Side-chain edits in a minibinder against a glutathione synthetase domain

The target was the ATP-grasp domain of glutathione synthetase from Wigglesworthia glossinidia brevipalpis.

Target sequence: NEKISTLSFKYSPKTLISCSKKAIYSFQEKFGDIILKPINKMGGDSVFYVKKNDPNVSVIIDQLTNYGNSFCLIQEYIKEILNGDRRIIMINGSPLPYCLVRIPNDKEIRGNLAAGASFDILPLRKIDYEISNNISSFLKDKGLIFVGLDIIGNYLTEINITSPTGINEIESVYKVSISGILLDSIE

Starting binder sequence: RALRINFDGMTIFFFRDEDDDDKIHVRIIDKNGKEHKFLVDLSDDNSVDVTLLSGDERYKRLVKAFFSR

Folding the sequences together gives this model.
């Protein structure tokens, strides 16, 4: 029985899943500015940036938790979101050398980054390779051949194992058949 | 710190236990938004022990699969 000890939290943001105001206040006291999100992924991009000492924090928590009856996601604020989030495609544990970058619309509030965002296709940064290499063995060990990583600044915010977005956009700029690369990887 | 994986229409969160490096908490939010919580004990190199803390037992095999070959 080979145990997989390759899960790494090194690049993950500090996160709480809770419906408790007490827990959320404690998290904010410990980590400063925070992001609160609904866990429900249905059309909801209601992301709230809450500064330390924000007078509206209690109302925001009540709205997101339905007065303590539903969980919400709380994370440390990653200021680099202003430079966009990055989607990296991993094939058989190796990242493609270009990624999709979604850049927030200047006219939108910072908490609603998906609406009206523009995008760009950019080469991976050194940190993007470091994060990708950090999780490469886990992905290979589990046979996860086609995976998308969401990165903001130096943080791996999400791993998407099903149909990651951005593959068509990256293909058009990179001028390579990602499907061909994927097919070669599954041999 | 939390590792967040989207898999098969579910969102799966992994948290290292605050006191025991050999234990990992797993919280699955299924397609219907319902939460399922597990504790994974990796202290024995020969086994991956998964305990349901709340929710549905059916996800236990999936949780175990993330930690074994």
């Amino acid at each position: 029985n080979e145990k997989i000890s390759t899960l790494s939290f090194k690049y993950s943001p500090k996160t709480l899943i809770s419906c408790s105001k007490k827990a959320i206040y404690s998290f904010q006291e410990k980590f400063g500015d925070i992001i609160l999100k609904p866990i429900n992924k249905m059309g909801g991009d209601s992301v709230f940036y809450v500064k330390k000492n924000d007078p509206n924090v209690s109302v925001i928590i009540d709205q997101l938790t339905n007065y303590g009856n539903s969980f919400c996601l709380i994370q440390e604020y990653i200021k680099e979101i202003l430079n966009g989030d990055r989607r990296i495609i991993m094939i058989n544990g190796s990242p493609l050398p270009y990624c999709l970058v979604r850049i927030p619309n200047d006219k939108e509030i910072r908490g609603n980054l998906a609406a009206g965002a523009s995008f760009d296709i950019l080469p991976l940064r050194k940190i993007d390779y470091e994060i990708s290499n950090n999780i490469s063995s886990f992905l290979k060990d589990k046979g996860l051949i086609f995976v998308g990583l969401d990165i903001i600044g130096n943080y791996l915010t999400e791993i998407n194992i099903t149909s990651p977005t951005g593959i068509n956009e990256i293909e058009s700029v990179y001028k390579v058949s990602i499907s061909g690369i994927l097919l070669d990887s599954i041999e | 710190r939390a590792l967040r994986i989207n898999f098969d229409g579910m969102t799966i969160f992994f948290f290292r236990d605050e006191d025991d490096d050999d234990k990992i908490h797993v919280r699955i939010i299924d397609k219907n938004g319902k939460e399922h919580k597990f504790l994974v004990d990796l202290s024995d190199d020969n086994s991956v022990d998964v305990t349901l803390l709340s929710g549905d037992e059916r996800y236990k095999r999936l949780v175990k699969a993330f930690f074994s070959r």

All structures and changes in binding described here were predicted by computation, and none was measured.

Step 1. The edits L3V+R4K+N6F fell in the binder's first strand. Leu3 had packed against the target's Leu7, Phe9 and Ile159. Arg4 had formed a salt bridge with target Glu158 while lying near the like-charged target Lys37, and Asn6 had hydrogen-bonded to target Glu158 and Asn160. The variant was expected to be a much weaker binder than the starting design, which was retained. It could not be placed reliably on the target. Valine has less reach than leucine, and phenylalanine cannot supply asparagine's side-chain hydrogen bonds, but the edits could not be judged separately.

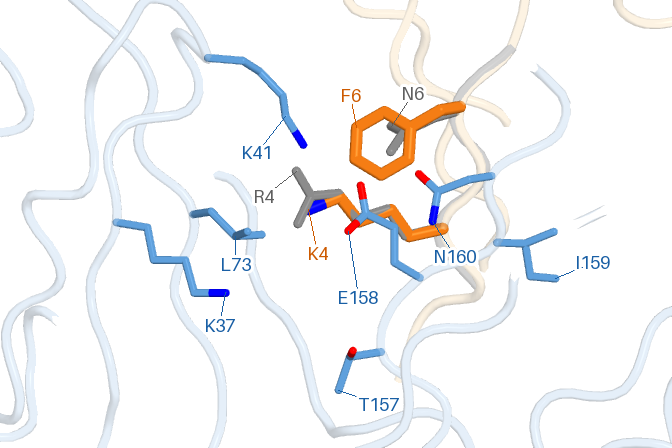
Edits N6F and R4K laid onto the earlier pose near target Lys37, Glu158, Ile159 and Asn160, with old side chains in gray, new ones in orange and target residues in blue. Here and below, any dashes link polar atoms that lie close in one sampled model; the text goes by what most predictions agree on, which may be fewer bonds.

Step 2. In F7Y+T11E+F15Y, binder Phe7 had rested on target Ile161, Phe15 had rested on target Thr15 and Ile17, and Thr11 had lacked a regular partner. The combination was expected to hurt binding severely and was dropped. No dependable arrangement of the complex emerged. The tyrosines added hydroxyl groups to rings lying against isoleucines, where burying a polar group may be costly, although the new charge at position 11 could also have contributed.

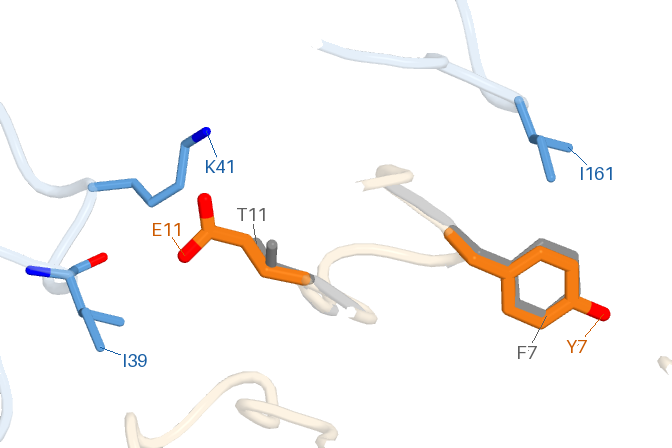
Edits F7Y and T11E laid onto the earlier pose, with target Ile39, Lys41 and Ile161.

Step 3. The set L3A+I5Y+F67Q replaced three hydrophobic binder residues. Leu3 had touched target Leu7, Phe9 and Ile159, its strand neighbour Ile5 had touched target Phe138, Ile159 and Ile161, and Phe67 in the binder's helix had touched target Leu7. A far weaker binder was expected, so the starting design stood. The variant's position on the target was uncertain. Shrinking one side chain, enlarging another and making a third polar plausibly spoiled the fit to this nonpolar surface.

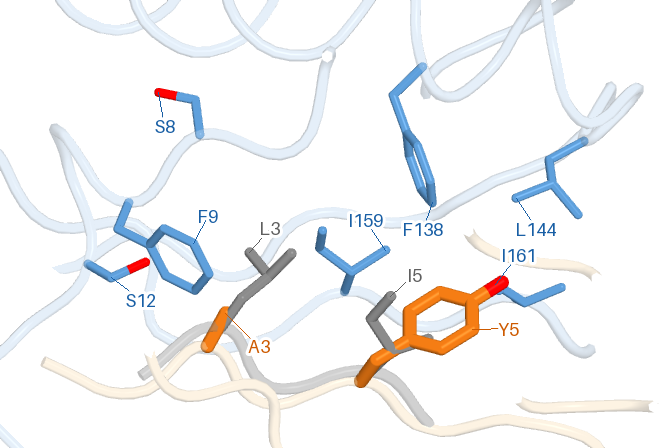
Edits L3A and I5Y laid onto the earlier pose among target Phe9, Phe138, Ile159 and Ile161.

Step 4. With L3Y+I24L+L42E, binder Leu3 was exchanged for a larger residue at its contact with target Leu7, Phe9 and Ile159. Ile24, in the third strand, had made no consistent contact, and the loop residue Leu42 had only grazed target Lys3. These edits were expected to hurt greatly and were not kept. The prediction gave no trustworthy binding mode. Tyrosine may have been too bulky or polar for the space leucine filled, though effects of the other edits on the binder's fold could not be excluded.

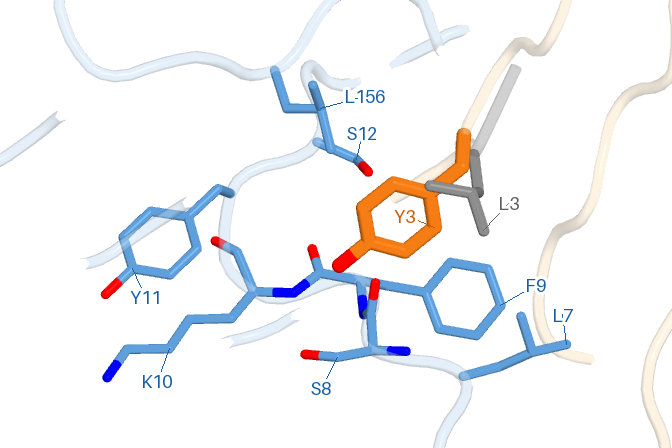
Edit L3Y laid onto the earlier pose beside target Leu7, Phe9, Ser12 and Leu156.

Step 5. The single edit A2G removed a methyl group just ahead of the first strand. Binder Ala2 had packed on target Thr15 and used its backbone to hydrogen-bond with target Ser12 and Pro13. Binding was expected to be essentially unchanged, and alanine stayed. Gly2 preserved only the bond to Pro13, while binder Thr11 and Phe13 gained contact with target Ile39. Either the lost contacts mattered little or the new ones offset them.

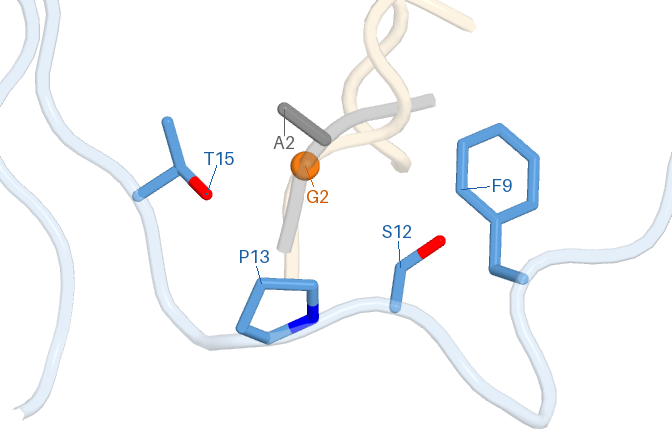
Edit A2G with target Phe9, Ser12, Pro13 and Thr15.

Step 6. The edits F14K+E35L+K60R touched three parts of the binder. Phe14, in the second strand, had packed on target Leu7 and Phe9, Glu35 in the fourth strand had lain against target Phe71, and Lys60 in the helix had no lasting contact. The variant was expected to be a weaker binder and was set aside. Its placement was too uncertain for new contacts to be assigned. Charged lysine seemed a poor substitute for a ring lying on two hydrophobic residues, but that edit was not tested alone.

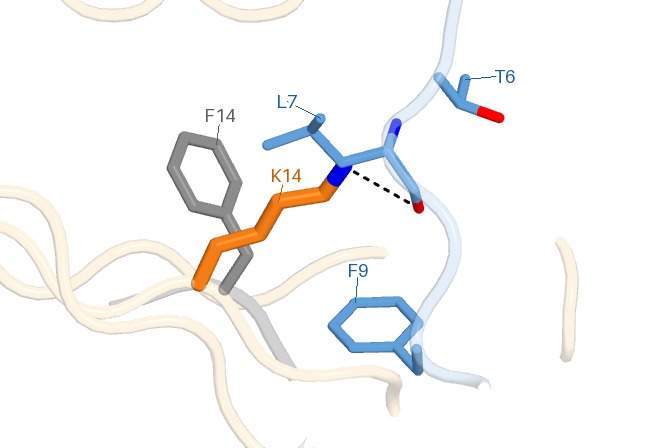
Edit F14K with target Thr6, Leu7 and Phe9.

Step 7. In R4E+S47R+F66K, the charge was reversed at binder Arg4, the salt-bridge partner of target Glu158. The loop residue Ser47 had brushed target Asn1, and Phe66 in the helix had packed on target Phe138. The edits were expected to hurt badly, leaving the starting design in place. No well-defined complex was obtained. Glutamate at position 4 could have been repelled by Glu158, and lysine at position 66 would have removed an aromatic contact, so more than one cause was plausible.

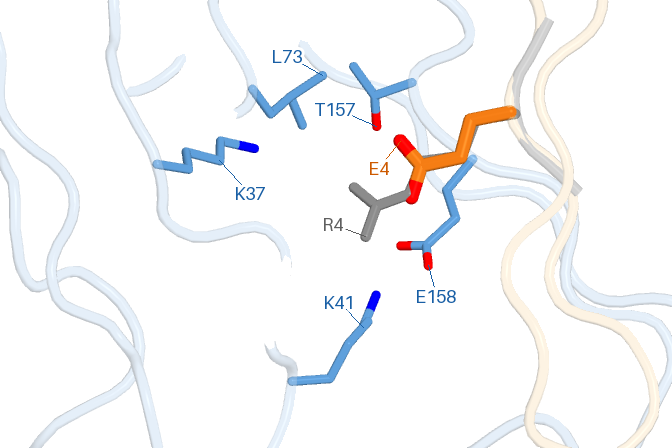
Edit R4E laid onto the earlier pose near target Lys37, Lys41 and Glu158.

Step 8. The set L3A+R4G+F66L trimmed three binder side chains: Leu3 from its contact with target Leu7, Phe9 and Ile159, Arg4 from target Glu158, and Phe66 from target Phe138. This variant was expected to bind more weakly and was not carried forward. It adopted a different pose, in which Ala3 touched target Ile170, the backbone of Gly4 bonded to that of target Thr165, and Leu66 touched target Leu96. The move suggested that the smaller residues together no longer anchored the first strand at its original site.

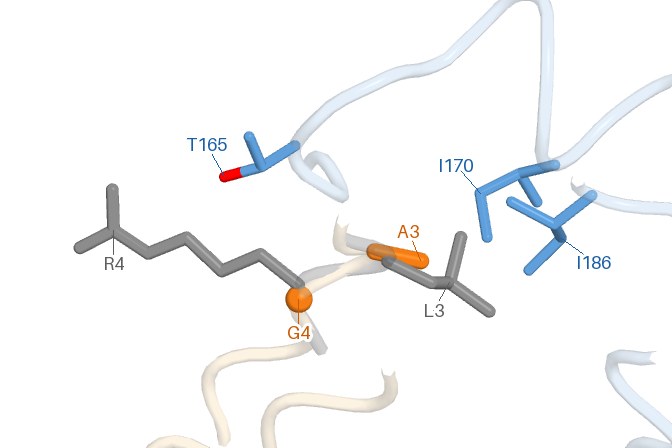
Edits L3A and R4G, with the old binder laid onto the new pose, near target Thr165, Ile170 and Ile186.

Step 9. The edit R69N changed the binder's last residue, which had made only glancing contact with target Asp141 and Lys142. It was expected neither to help nor to hurt appreciably, and the starting design remained the best design so far. Asn69 lightly touched target Glu2 and Ile4 instead, and binder Asp45 gained contact with target Lys3. A loosely held chain end probably contributed little with either side chain.

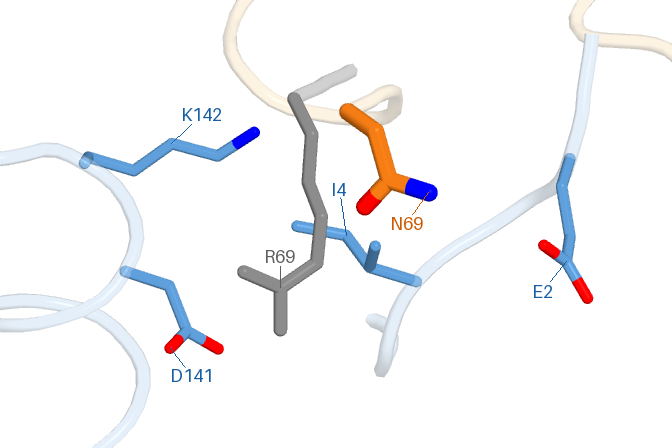
Edit R69N with target Glu2, Ile4, Asp141 and Lys142.

Step 10. In R4Q+K37R+R69N, the terminal edit was joined by two others. Binder Arg4 had paired with target Glu158 close to target Lys37, the binder's own Lys37 had no steady partner, and Arg69 had skimmed target Asp141 and Lys142. The variant was expected to be a stronger binder, and it became the best design so far. Gln4 lost the salt bridge but kept its packing on Glu158 and its backbone bond to target Ile159. Arg37 remained without a partner, Asn69 grazed target Lys3 and Lys142, and binder Thr11 and Phe13 picked up target Ile39. Neutral glutamine may have suited a site flanked by both charges, relieving repulsion from target Lys37. R69N alone had made little difference, but R4Q was never isolated, so the credit remained with the set.

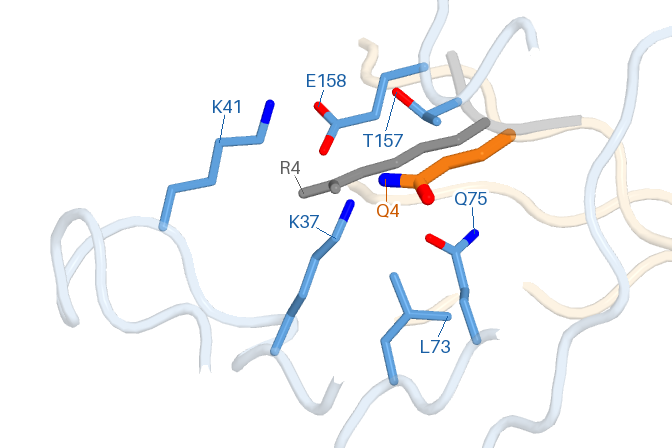
Edit R4Q with target Lys37, Lys41, Gln75 and Glu158.

Step 11. The edit S68V was made on this new design, just beyond the binder's helix, where the backbone of Ser68 had hydrogen-bonded to target Lys142. It was expected to hurt binding sharply, and serine was retained. The variant had no reliable pose. Because valine has the same backbone groups, the contacts did not explain the result directly. Its branched, nonpolar side chain may have disfavoured the local shape that presented the backbone to Lys142.

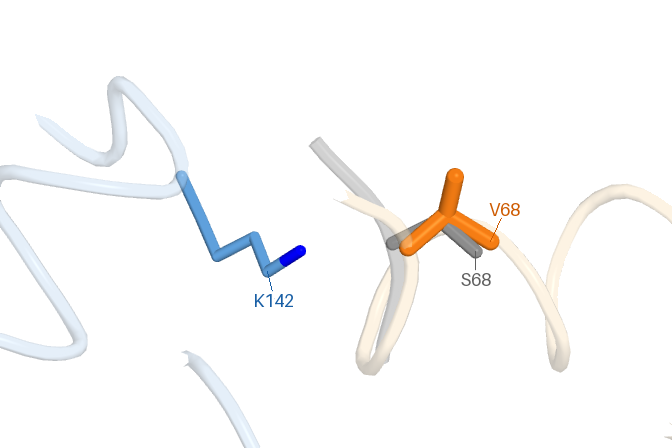
Edit S68V laid onto the earlier pose beside target Lys142.

Step 12. The edit E35L, previously part of step 6, was now made alone. Binder Glu35 had held a charged side chain against the ring of target Phe71. The edit was expected to help and was carried forward into the best design so far. Leu35 packed on the same ring, probably as a better chemical match for its nonpolar surface. Binder Arg1 gained contact with target Phe9, and binder Phe13 with target Thr15. Binder Thr11 and Phe13 lost target Ile39, and binder Ile29 lost Phe71. Although the background differed, this result suggested that the setback in step 6 had come from F14K or K60R.

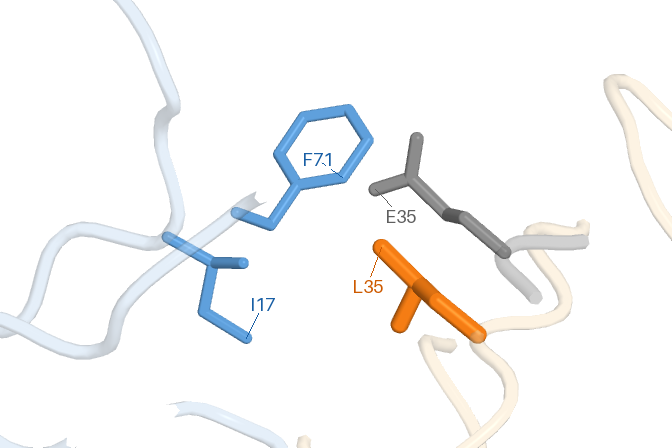
Edit E35L with target Ile17 and Phe71.

Step 13. The edits L3Q+F13Y+R27M spanned three binder strands. Leu3 had packed on target Leu7, Phe9 and Ile159, and Phe13 on target Thr15, Ile17, Met42 and Leu73. Arg27 had lain against target Ile17 and hydrogen-bonded to its backbone. The outcome was a variant expected to be a much weaker binder, and it was discarded. It did not settle into a credible pose. Two edits brought polar groups to largely hydrophobic patches and the third removed a hydrogen-bond donor, any of which might have been responsible.

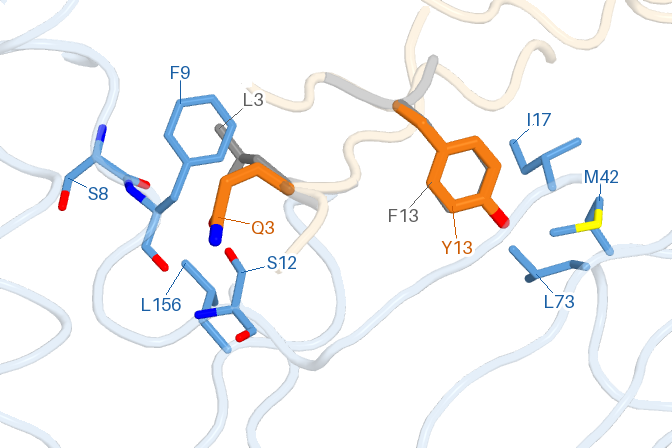
Edits L3Q and F13Y laid onto the earlier pose among target Phe9, Ile17, Met42 and Leu73.

Step 14. With R16W, a large ring replaced the second-strand arginine that had packed on target Phe9. The edit was expected to hurt, so Arg16 stayed. Trp16 touched both target Phe9 and Ile4, and the backbone of binder Ser47 gained a hydrogen bond to target Lys3, while binder Arg1 lost its packing on target Ser12. These contacts did not readily account for the decline. The rigid ring may have fitted less well than flexible arginine, despite reaching more of the target.

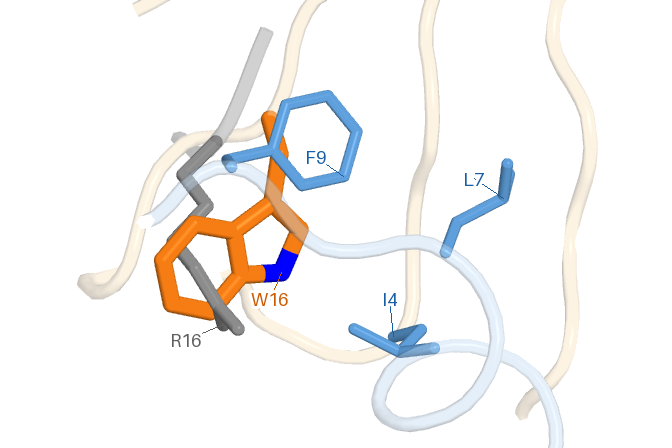
Edit R16W with target Ile4, Leu7 and Phe9.

Step 15. The edit S68V was tried on the design that now carried Leu35, in which the backbone of binder Ser68 still bonded to target Lys142. A far weaker binder was again expected, and the edit was rejected. As before, no convincing placement was found. The repetition suggested a local intolerance of valine that the change beside target Phe71 could not offset.

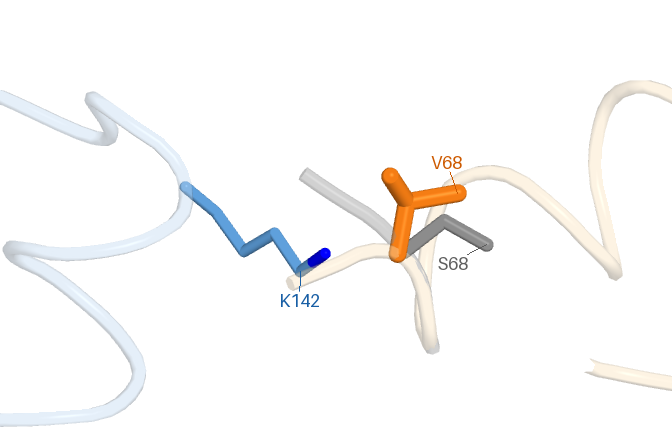
Edit S68V in the Leu35 design, laid onto the earlier pose beside target Lys142.

Step 16. The edit F66R placed a positive charge in the binder's helix. Phe66 had packed on target Phe138 in the starting design, but its steady contact at this stage was a backbone hydrogen bond to target Lys142. The edit was expected to hurt substantially and was not adopted. Arg66 kept that bond, but binder Ala65 lost its own backbone bond to Lys142, and binder Phe13 lost contact with target Thr15. A charged side chain near Phe138 and the positive Lys142 may have unsettled the end of the helix, an interpretation also consistent with step 7, which included F66K.

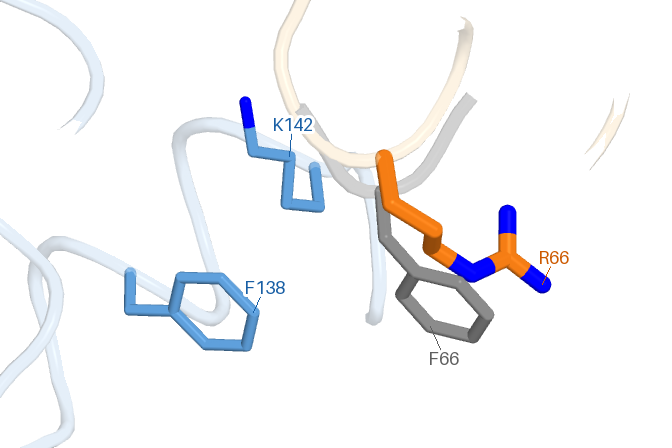
Edit F66R with target Phe138 and Lys142.

The best design overall was that of step 12, carrying R4Q+E35L+K37R+R69N. It was expected to be a much stronger binder than the starting design, and its interface was predicted with confidence.

Final binder sequence: RALQINFDGMTIFFFRDEDDDDKIHVRIIDKNGKLHRFLVDLSDDNSVDVTLLSGDERYKRLVKAFFSN

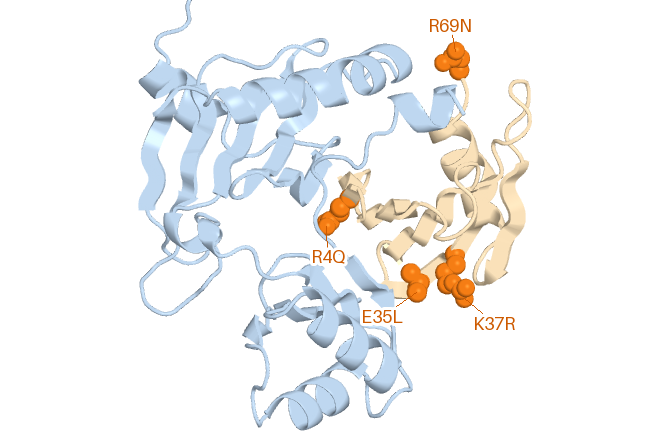
The whole final complex, with the target in pale blue, the binder in pale orange and the side chains that differ from the start as orange spheres.

The predictions favoured a binder whose first strand paired with the target's backbone at Ile159 and Ile161, with hydrophobic side chains around it. Binder Leu3, Phe14 and Phe67 covered target Leu7, with the first two also on Phe9, while Ile5 and Phe7 met target Ile161. Binder Phe13 and Phe15 covered target Thr15 and Ile17. Polar residues fitted where they had partners: binder Asn6 with target Glu158 and Asn160, and binder Arg27 with the backbone of target Ile17. Neutral glutamine at position 4 belonged to a favoured set, indicating that the salt bridge was dispensable. The clearest single preference for a new residue was leucine over glutamate at position 35, against target Phe71.

The predictions also favoured preserving binder Ala65, Phe66 and Ser68, whose backbones all bonded to target Lys142. Arginine at position 66, valine at 68 and tryptophan at 16 were each disfavoured on their own. Every variant that replaced Leu3 or added polar groups to the hydrophobic contacts was also expected to be a weaker binder, although, apart from F66R, such edits came only in combinations. Positions 2 and 69 tolerated the substitutions tried there.